# Fitting a nanobody to a greasy patch with an acidic rim

How does a binder cover oily side chains without burying the charges beside them unpaired? That is the problem posed by this site on a DUF3168 domain-containing protein from Cytobacillus, where aromatic and aliphatic residues sit among strands and loops rich in glutamate and aspartate.

The target: MTTLFNAHHLLLSQLVEDEQLSSLVRGVFDYVPEETEFPCVVLSEVVASPQRTKTNKGVQVEFSIEVWNVKTGKSEILNILDCIEALLETKQIAEDAFFISQEINSIEVLRDEETDYYQGKIKLKILMDMEEI

The starting nanobody: QVQLQESGGGLVQAGGSLRLSCAASGNLGRSFYYGWYRQAPGKEREFVAAIVGPGDIVYADSVKGRFTISRDNAKNTVYLQMNSLKPEDTAVYYCASGMKQYWGQGTQVTVSS

The predicted pose of the binder on its target:
Amino acid sequence: MTTLFNAHHLLLSQLVEDEQLSSLVRGVFDYVPEETEFPCVVLSEVVASPQRTKTNKGVQVEFSIEVWNVKTGKSEILNILDCIEALLETKQIAEDAFFISQEINSIEVLRDEETDYYQGKIKLKILMDMEEI
Amino acid sequence: QVQLQESGGGLVQAGGSLRLSCAASGNLGRSFYYGWYRQAPGKEREFVAAIVGPGDIVYADSVKGRFTISRDNAKNTVYLQMNSLKPEDTAVYYCASGMKQYWGQGTQVTVSS
Repeated sequence: MTTLFNAHHLLLSQLVEDEQLSSLVRGVFDYVPEETEFPCVVLSEVVASPQRTKTNKGVQVEFSIEVWNVKTGKSEILNILDCIEALLETKQIAEDAFFISQEINSIEVLRDEETDYYQGKIKLKILMDMEEI
Repeated sequence: QVQLQESGGGLVQAGGSLRLSCAASGNLGRSFYYGWYRQAPGKEREFVAAIVGPGDIVYADSVKGRFTISRDNAKNTVYLQMNSLKPEDTAVYYCASGMKQYWGQGTQVTVSS
């Protein structure tokens, strides 16, 4: 059975192991490292919907995949987002029998004028079915 | 859902110091971005300081050299050390995360002359 931890781990592994993404970014993290070079990818938010029915069960998990770059890098961040989108559309992050679907809910780019950082954000939704034992 | 909770505000004499804290809770993992903003009565909310990643820090000119932002990743908490406070620093101070996507309720700082 895929757990929240396992789904997170598989997502992280797929991002870290992708050859094209590795050529575009200085690192992929699920934590704030002590030193960071840009551009980088950070797995930040995880939102799980723990509500399940007794007969129709599902867990919906939304991952936030953030791409961070400095102010001169809007085209670069869009290329990175395109790379991640292509990866997520061609590969499932969960591989067990309880996986139902994987879909991208949104892709956005924001610039913070005070810090001059760009953030790209992909919201990835995973739906998993859990059978009653 | 992310929740941000500021604390540490209060009344202080000009020239004094305060330390604000912002604790993040909820489903948010460690945030890459924290910011402090403030809003004085009758004014728009203004930028004070931000920390991006492990230690890329930006300050507003009006607070540079007096205020220090820092973070404790283990506690998912960010701090604003405010020294040499002036009456013009009087405002409600807000913590922001997720590149201004999430905001706390604010903590009042009042600096008397």

Numbering runs sequentially along each chain, without an antibody scheme. Every structure is modeled, and every verdict on binding is a prediction from that model, not a measurement. Each mutant is built on, and compared with, the best design so far.

## 1. G29F and K100R

Problem: What comes of a ring in CDR1 and a different cation in CDR3?

Solution: Predicted binding is about the same. The new F29 rests against the target's S44 and E45, but R100 pairs only with target D112, where lysine also reached E114. Gain and loss may cancel. The starting design stays.

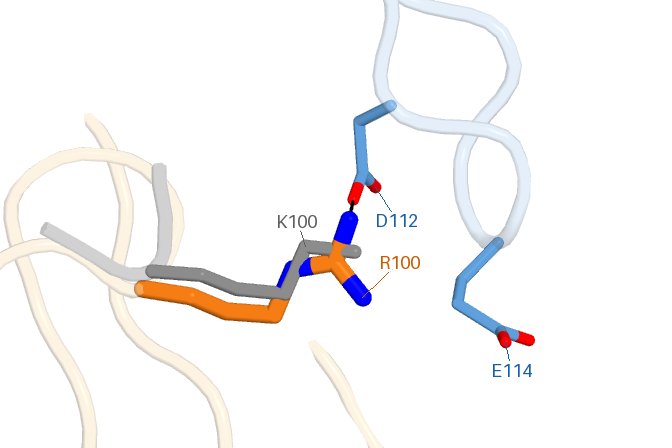
K100R near D112 and E114, with the old side chain gray, the new one orange and target residues blue. Each close-up shows one of several predicted models, with close polar atoms joined by dashes; the text goes by what most predictions agree on, which may be fewer bonds.

## 2. G55S and V58K

Problem: Does CDR2 benefit from two more polar residues?

Solution: Yes, predicted binding is stronger. K58 keeps valine's contact with target T115 and adds Y117, plausibly because lysine's long hydrocarbon stem can lie along a ring. S55, like glycine, makes no steady contact. Both replacements carry forward.

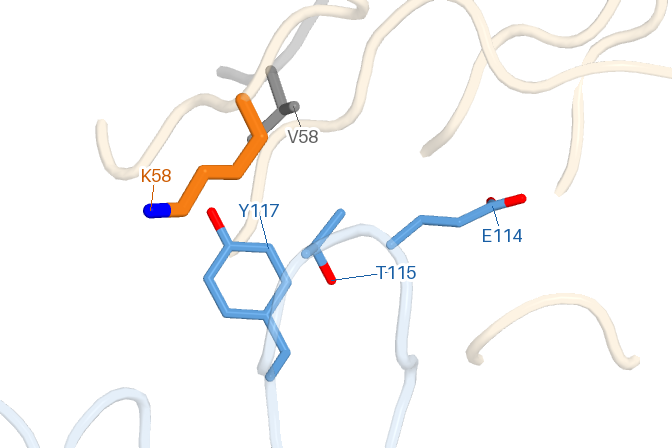
V58K beside target E114, T115 and Y117.

## 3. S31D, F32I, V52I and Y102R

Problem: How do two new charges and two isoleucines fare across the CDRs?

Solution: Predicted binding weakens. Isoleucine at 32 loses the target's C40 and V42, I52 loses W68, and D31 puts a negative charge near E66. R102 turns a hydrogen bond to target E45 into a salt bridge, apparently too little compensation. The mutant is dropped.

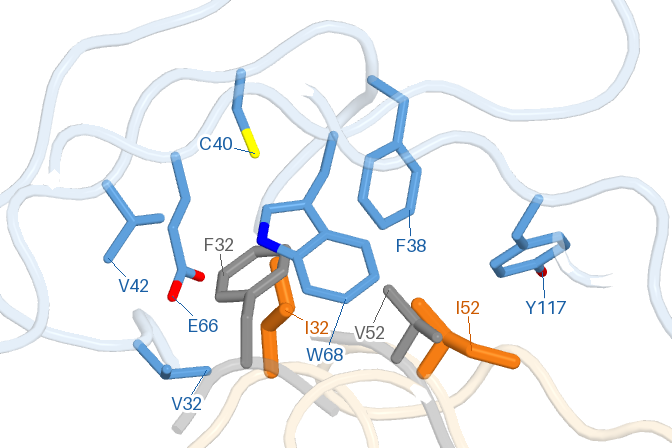
F32I and V52I among target F38, C40, V42, E66 and W68.

## 4. G53M and D56P

Problem: What happens with methionine and proline in CDR2?

Solution: The mutant has weaker predicted binding and is set aside. The pose shifts, and M53 meets target P33 and E34. D56 had hydrogen-bonded to target Y117 through both backbone and side chain. Proline, lacking a backbone NH and a polar side chain, merely leans on it, a likely cost.

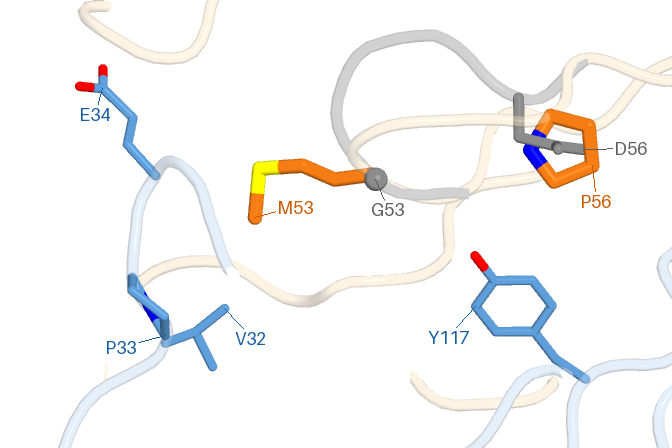
G53M and D56P near target P33, E34 and Y117, with the old binder laid onto the new pose.

## 5. N27V and G53L

Problem: Do greasier residues in CDR1 and CDR2 matter?

Solution: Predicted binding is essentially unchanged. V27 gives up asparagine's contact with target E45, and L53 only grazes the loop around P33. The pose shifts, trading some contacts for others, and neither replacement is kept.

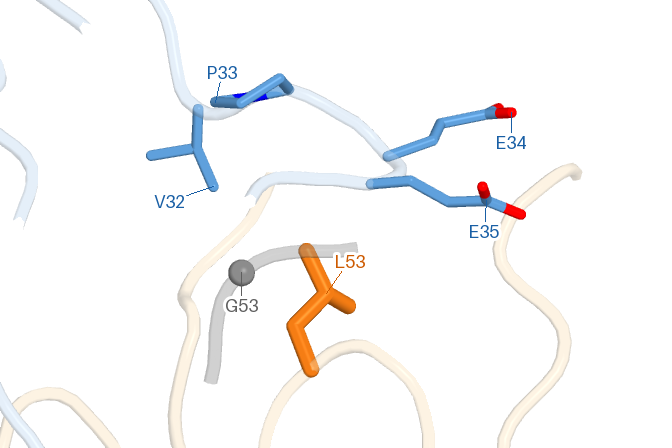
G53L beside target V32, P33, E34 and E35.

## 6. F32L, A50P, P54A and K58H

Problem: What follows from leucine in CDR1 and three CDR2 replacements?

Solution: Weaker binding is predicted. L32 no longer reaches target F38 or C40, A54 lets go of E35 and T36, and H58 loses Y117. P50 settles against T115, but the thinner packing elsewhere probably dominates. The best design so far stands.

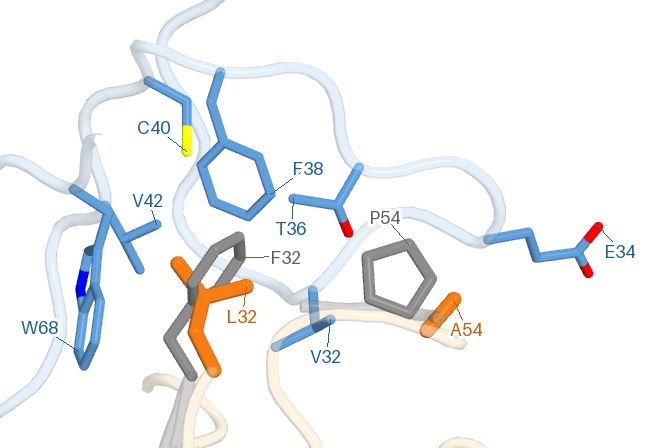
F32L and P54A with target E34, T36, F38, C40 and W68.

## 7. S31L and M99Y

Problem: How are larger side chains in CDR1 and CDR3 received?

Solution: Predicted binding is weaker, so both are discarded. L31, like serine, just brushes target V32. Tyrosine at 99 keeps most of methionine's neighbors and adds hydrogen bonds to the backbone of target D112 and Y117. The contacts do not explain this result.

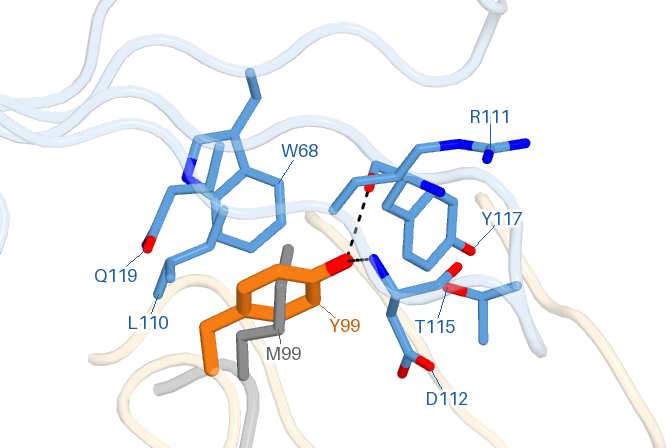
M99Y among target W68, L110, D112, Y117 and Q119.

## 8. L28I and G29F

Problem: What does the CDR1 phenylalanine do beside an isoleucine?

Solution: Predicted binding strengthens, and both replacements stay. Where glycine offered no steady contact, F29 covers target H8, S44 and V46. Position 28 has no lasting contact either way. The ring looks useful, though mutant 1 carried it without net gain, so context seems to matter.

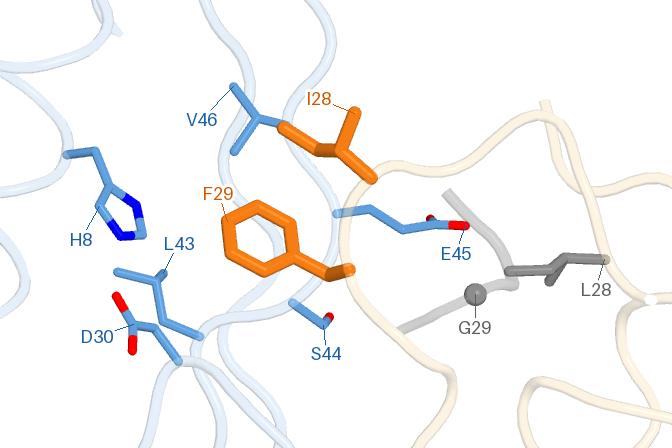
G29F and L28I near target H8, S44 and V46, with the old binder laid onto the new pose.

## 9. F29Y, F32Y, I57A and Y102E

Problem: What about two CDR1 hydroxyls, a trimmed CDR2 residue and an acid in CDR3?

Solution: Predicted binding is far weaker, and the mutant is dropped. No reliable pose emerges, so explanations are guesses. Y32 might force a hydroxyl into phenylalanine's greasy surroundings, and E102 might repel target E45, which tyrosine had hydrogen-bonded.

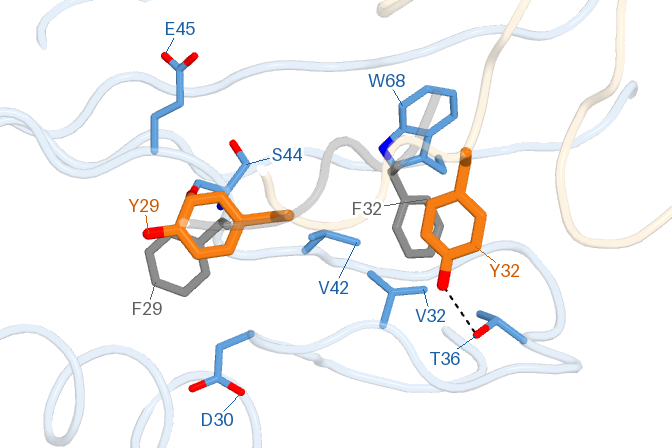
F32Y and F29Y with target V32, V42, S44, E45 and W68.

## 10. R30K, Y33M, P54G and K100R

Problem: What results from two cation swaps and two more flexible CDR residues?

Solution: Stronger binding is predicted, and all four carry forward. Proline at 54 had rested on the target loop from P33 to T36. Glycine instead forms backbone hydrogen bonds with P33 and T36, and the binder's S55 now bonds to T36 too, suggesting a closer fit. M33 keeps tyrosine's contacts with target W68 and Y117 and adds D112. R100 again pairs with D112 but not E114, while K30 remains peripheral. No one replacement can claim the gain.

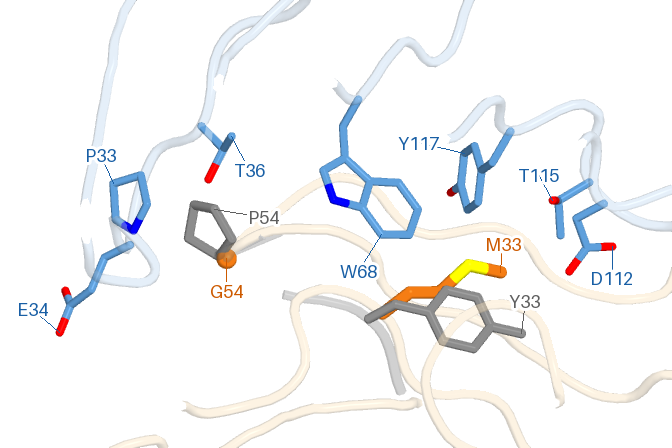
P54G and Y33M with target P33, T36, W68, D112 and Y117.

## 11. F32T and D56V

Problem: How do small branched residues serve in CDR1 and CDR2?

Solution: Predicted binding is much weaker. Of the broad patch phenylalanine covered, T32 touches only target W68. V56 loses aspartate's hydrogen bonds to Y117 and its packing on F38 and V70. Either loss could be serious, and neither replacement stays.

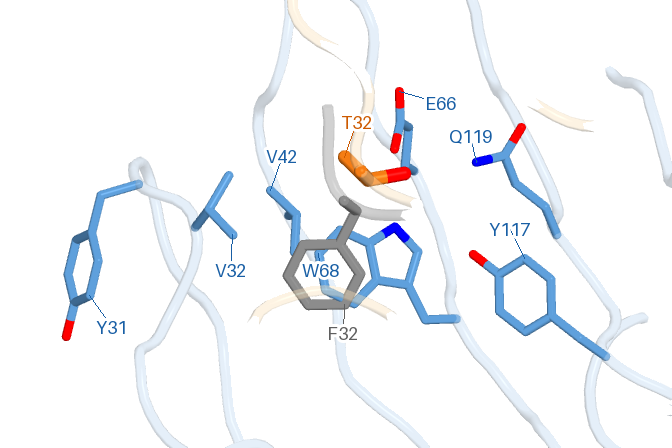
F32T near target V32, V42 and W68.

## 12. F32M, G54T, S55D and R100Y

Problem: What is the effect of these replacements, spread over all three CDRs?

Solution: The mutant is rejected, with far weaker predicted binding. M32 misses target P33, T36 and C40. T54 bonds to the backbone of E35 but gives up glycine's links to P33 and T36, and D55 loses serine's bond to T36. Y100 reduces the D112 salt bridge to a hydrogen bond and packing.

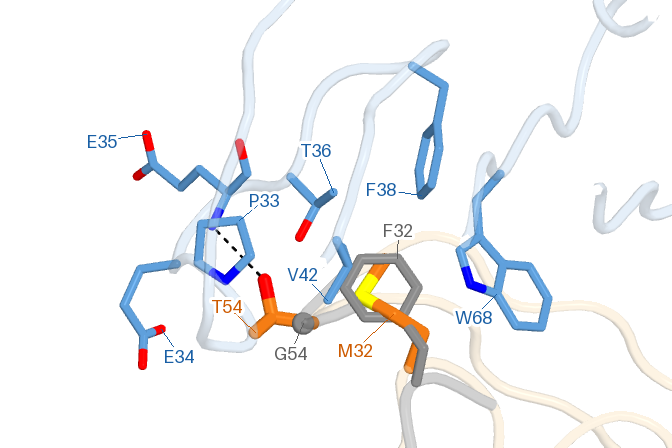
F32M and G54T with target P33, E35, T36, F38 and W68.

## 13. F29Y and R100V

Problem: What do a CDR1 tyrosine and a CDR3 valine bring?

Solution: Predicted binding weakens, and the best design so far remains. Y29 keeps target S44 but trades V46 for E45. V100, short and uncharged, cannot replace the salt bridge to D112, which may be the greater cost.

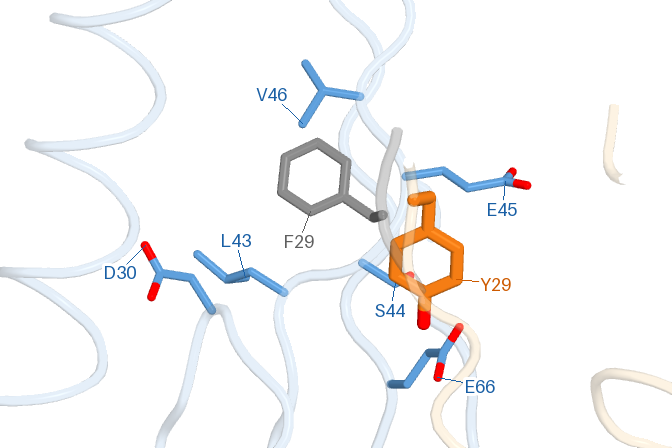
F29Y beside target S44, E45 and V46.

## 14. M33H, K58N, M99F and R100I

Problem: What if two methionines become rings and two cations turn neutral?

Solution: Much weaker binding is predicted, so none is kept. H33 holds target W68 but loses D112 and Y117. N58 lacks lysine's hydrogen bond to the T115 backbone, and I100 abandons D112. F99 retains methionine's contacts and adds Y117, without rescuing the mutant.

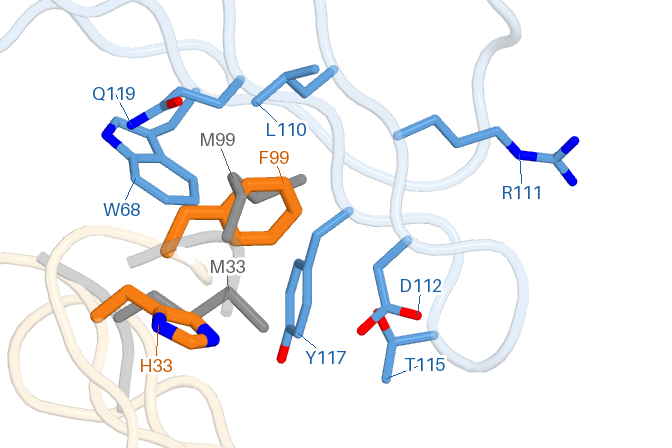
M99F and M33H among target W68, L110, D112, Y117 and Q119.

## 15. F32R and R100E

Problem: How does the site respond to a new cation in CDR1 and a charge reversal in CDR3?

Solution: Predicted binding is far weaker, with no trustworthy pose. Presumably R32 brings charge into the greasy patch, while E100 faces target D112 with like charge. Both are discarded.

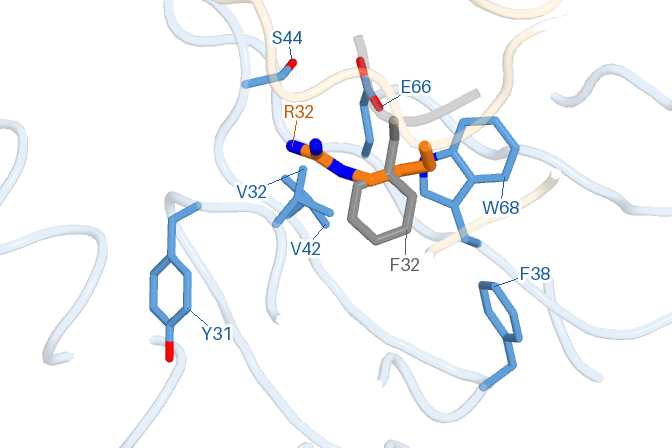
F32R near target V32, F38, V42 and W68.

## What this target wants

Mutant 10 is the best overall, with far stronger predicted binding than the start and a confidently modeled interface. It carries L28I, G29F, R30K, Y33M, P54G, G55S, V58K and K100R.

Its sequence: QVQLQESGGGLVQAGGSLRLSCAASGNIFKSFMYGWYRQAPGKEREFVAAIVGGSDIKYADSVKGRFTISRDNAKNTVYLQMNSLKPEDTAVYYCASGMRQYWGQGTQVTVSS

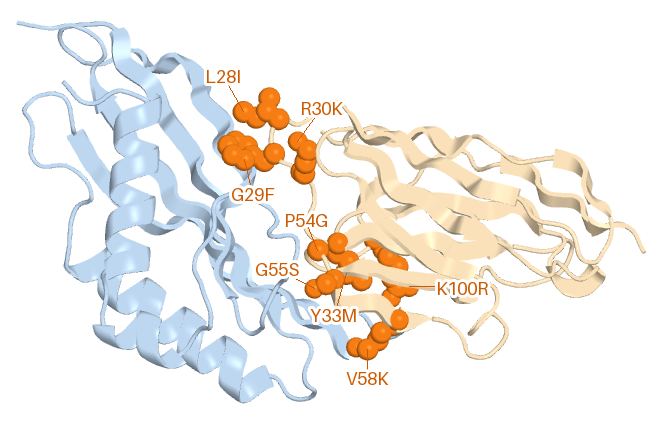
The final complex, target pale blue and binder pale orange, with side chains that differ from the start as orange spheres.

Replacements always came in groups, so each preference is an inference. The predictions favor a hydrophobic center: binder F32 across target F38, C40, V42 and W68, flanked by V52 and flexible methionines at 33 and 99, with F29 covering target S44 and V46.

Around it, they favor well-placed polar partners: binder G54 and S55 against the target's P33 to T36 loop, D56 hydrogen-bonded to Y117, K58 along T115 and Y117, and lysine or arginine at 100 facing D112.

They disfavor replacing the binder's F32, even with another hydrophobic residue, as well as rings at 99, nonpolar residues at 56, loss of the positive charge at 100, and new acids facing this already acidic rim.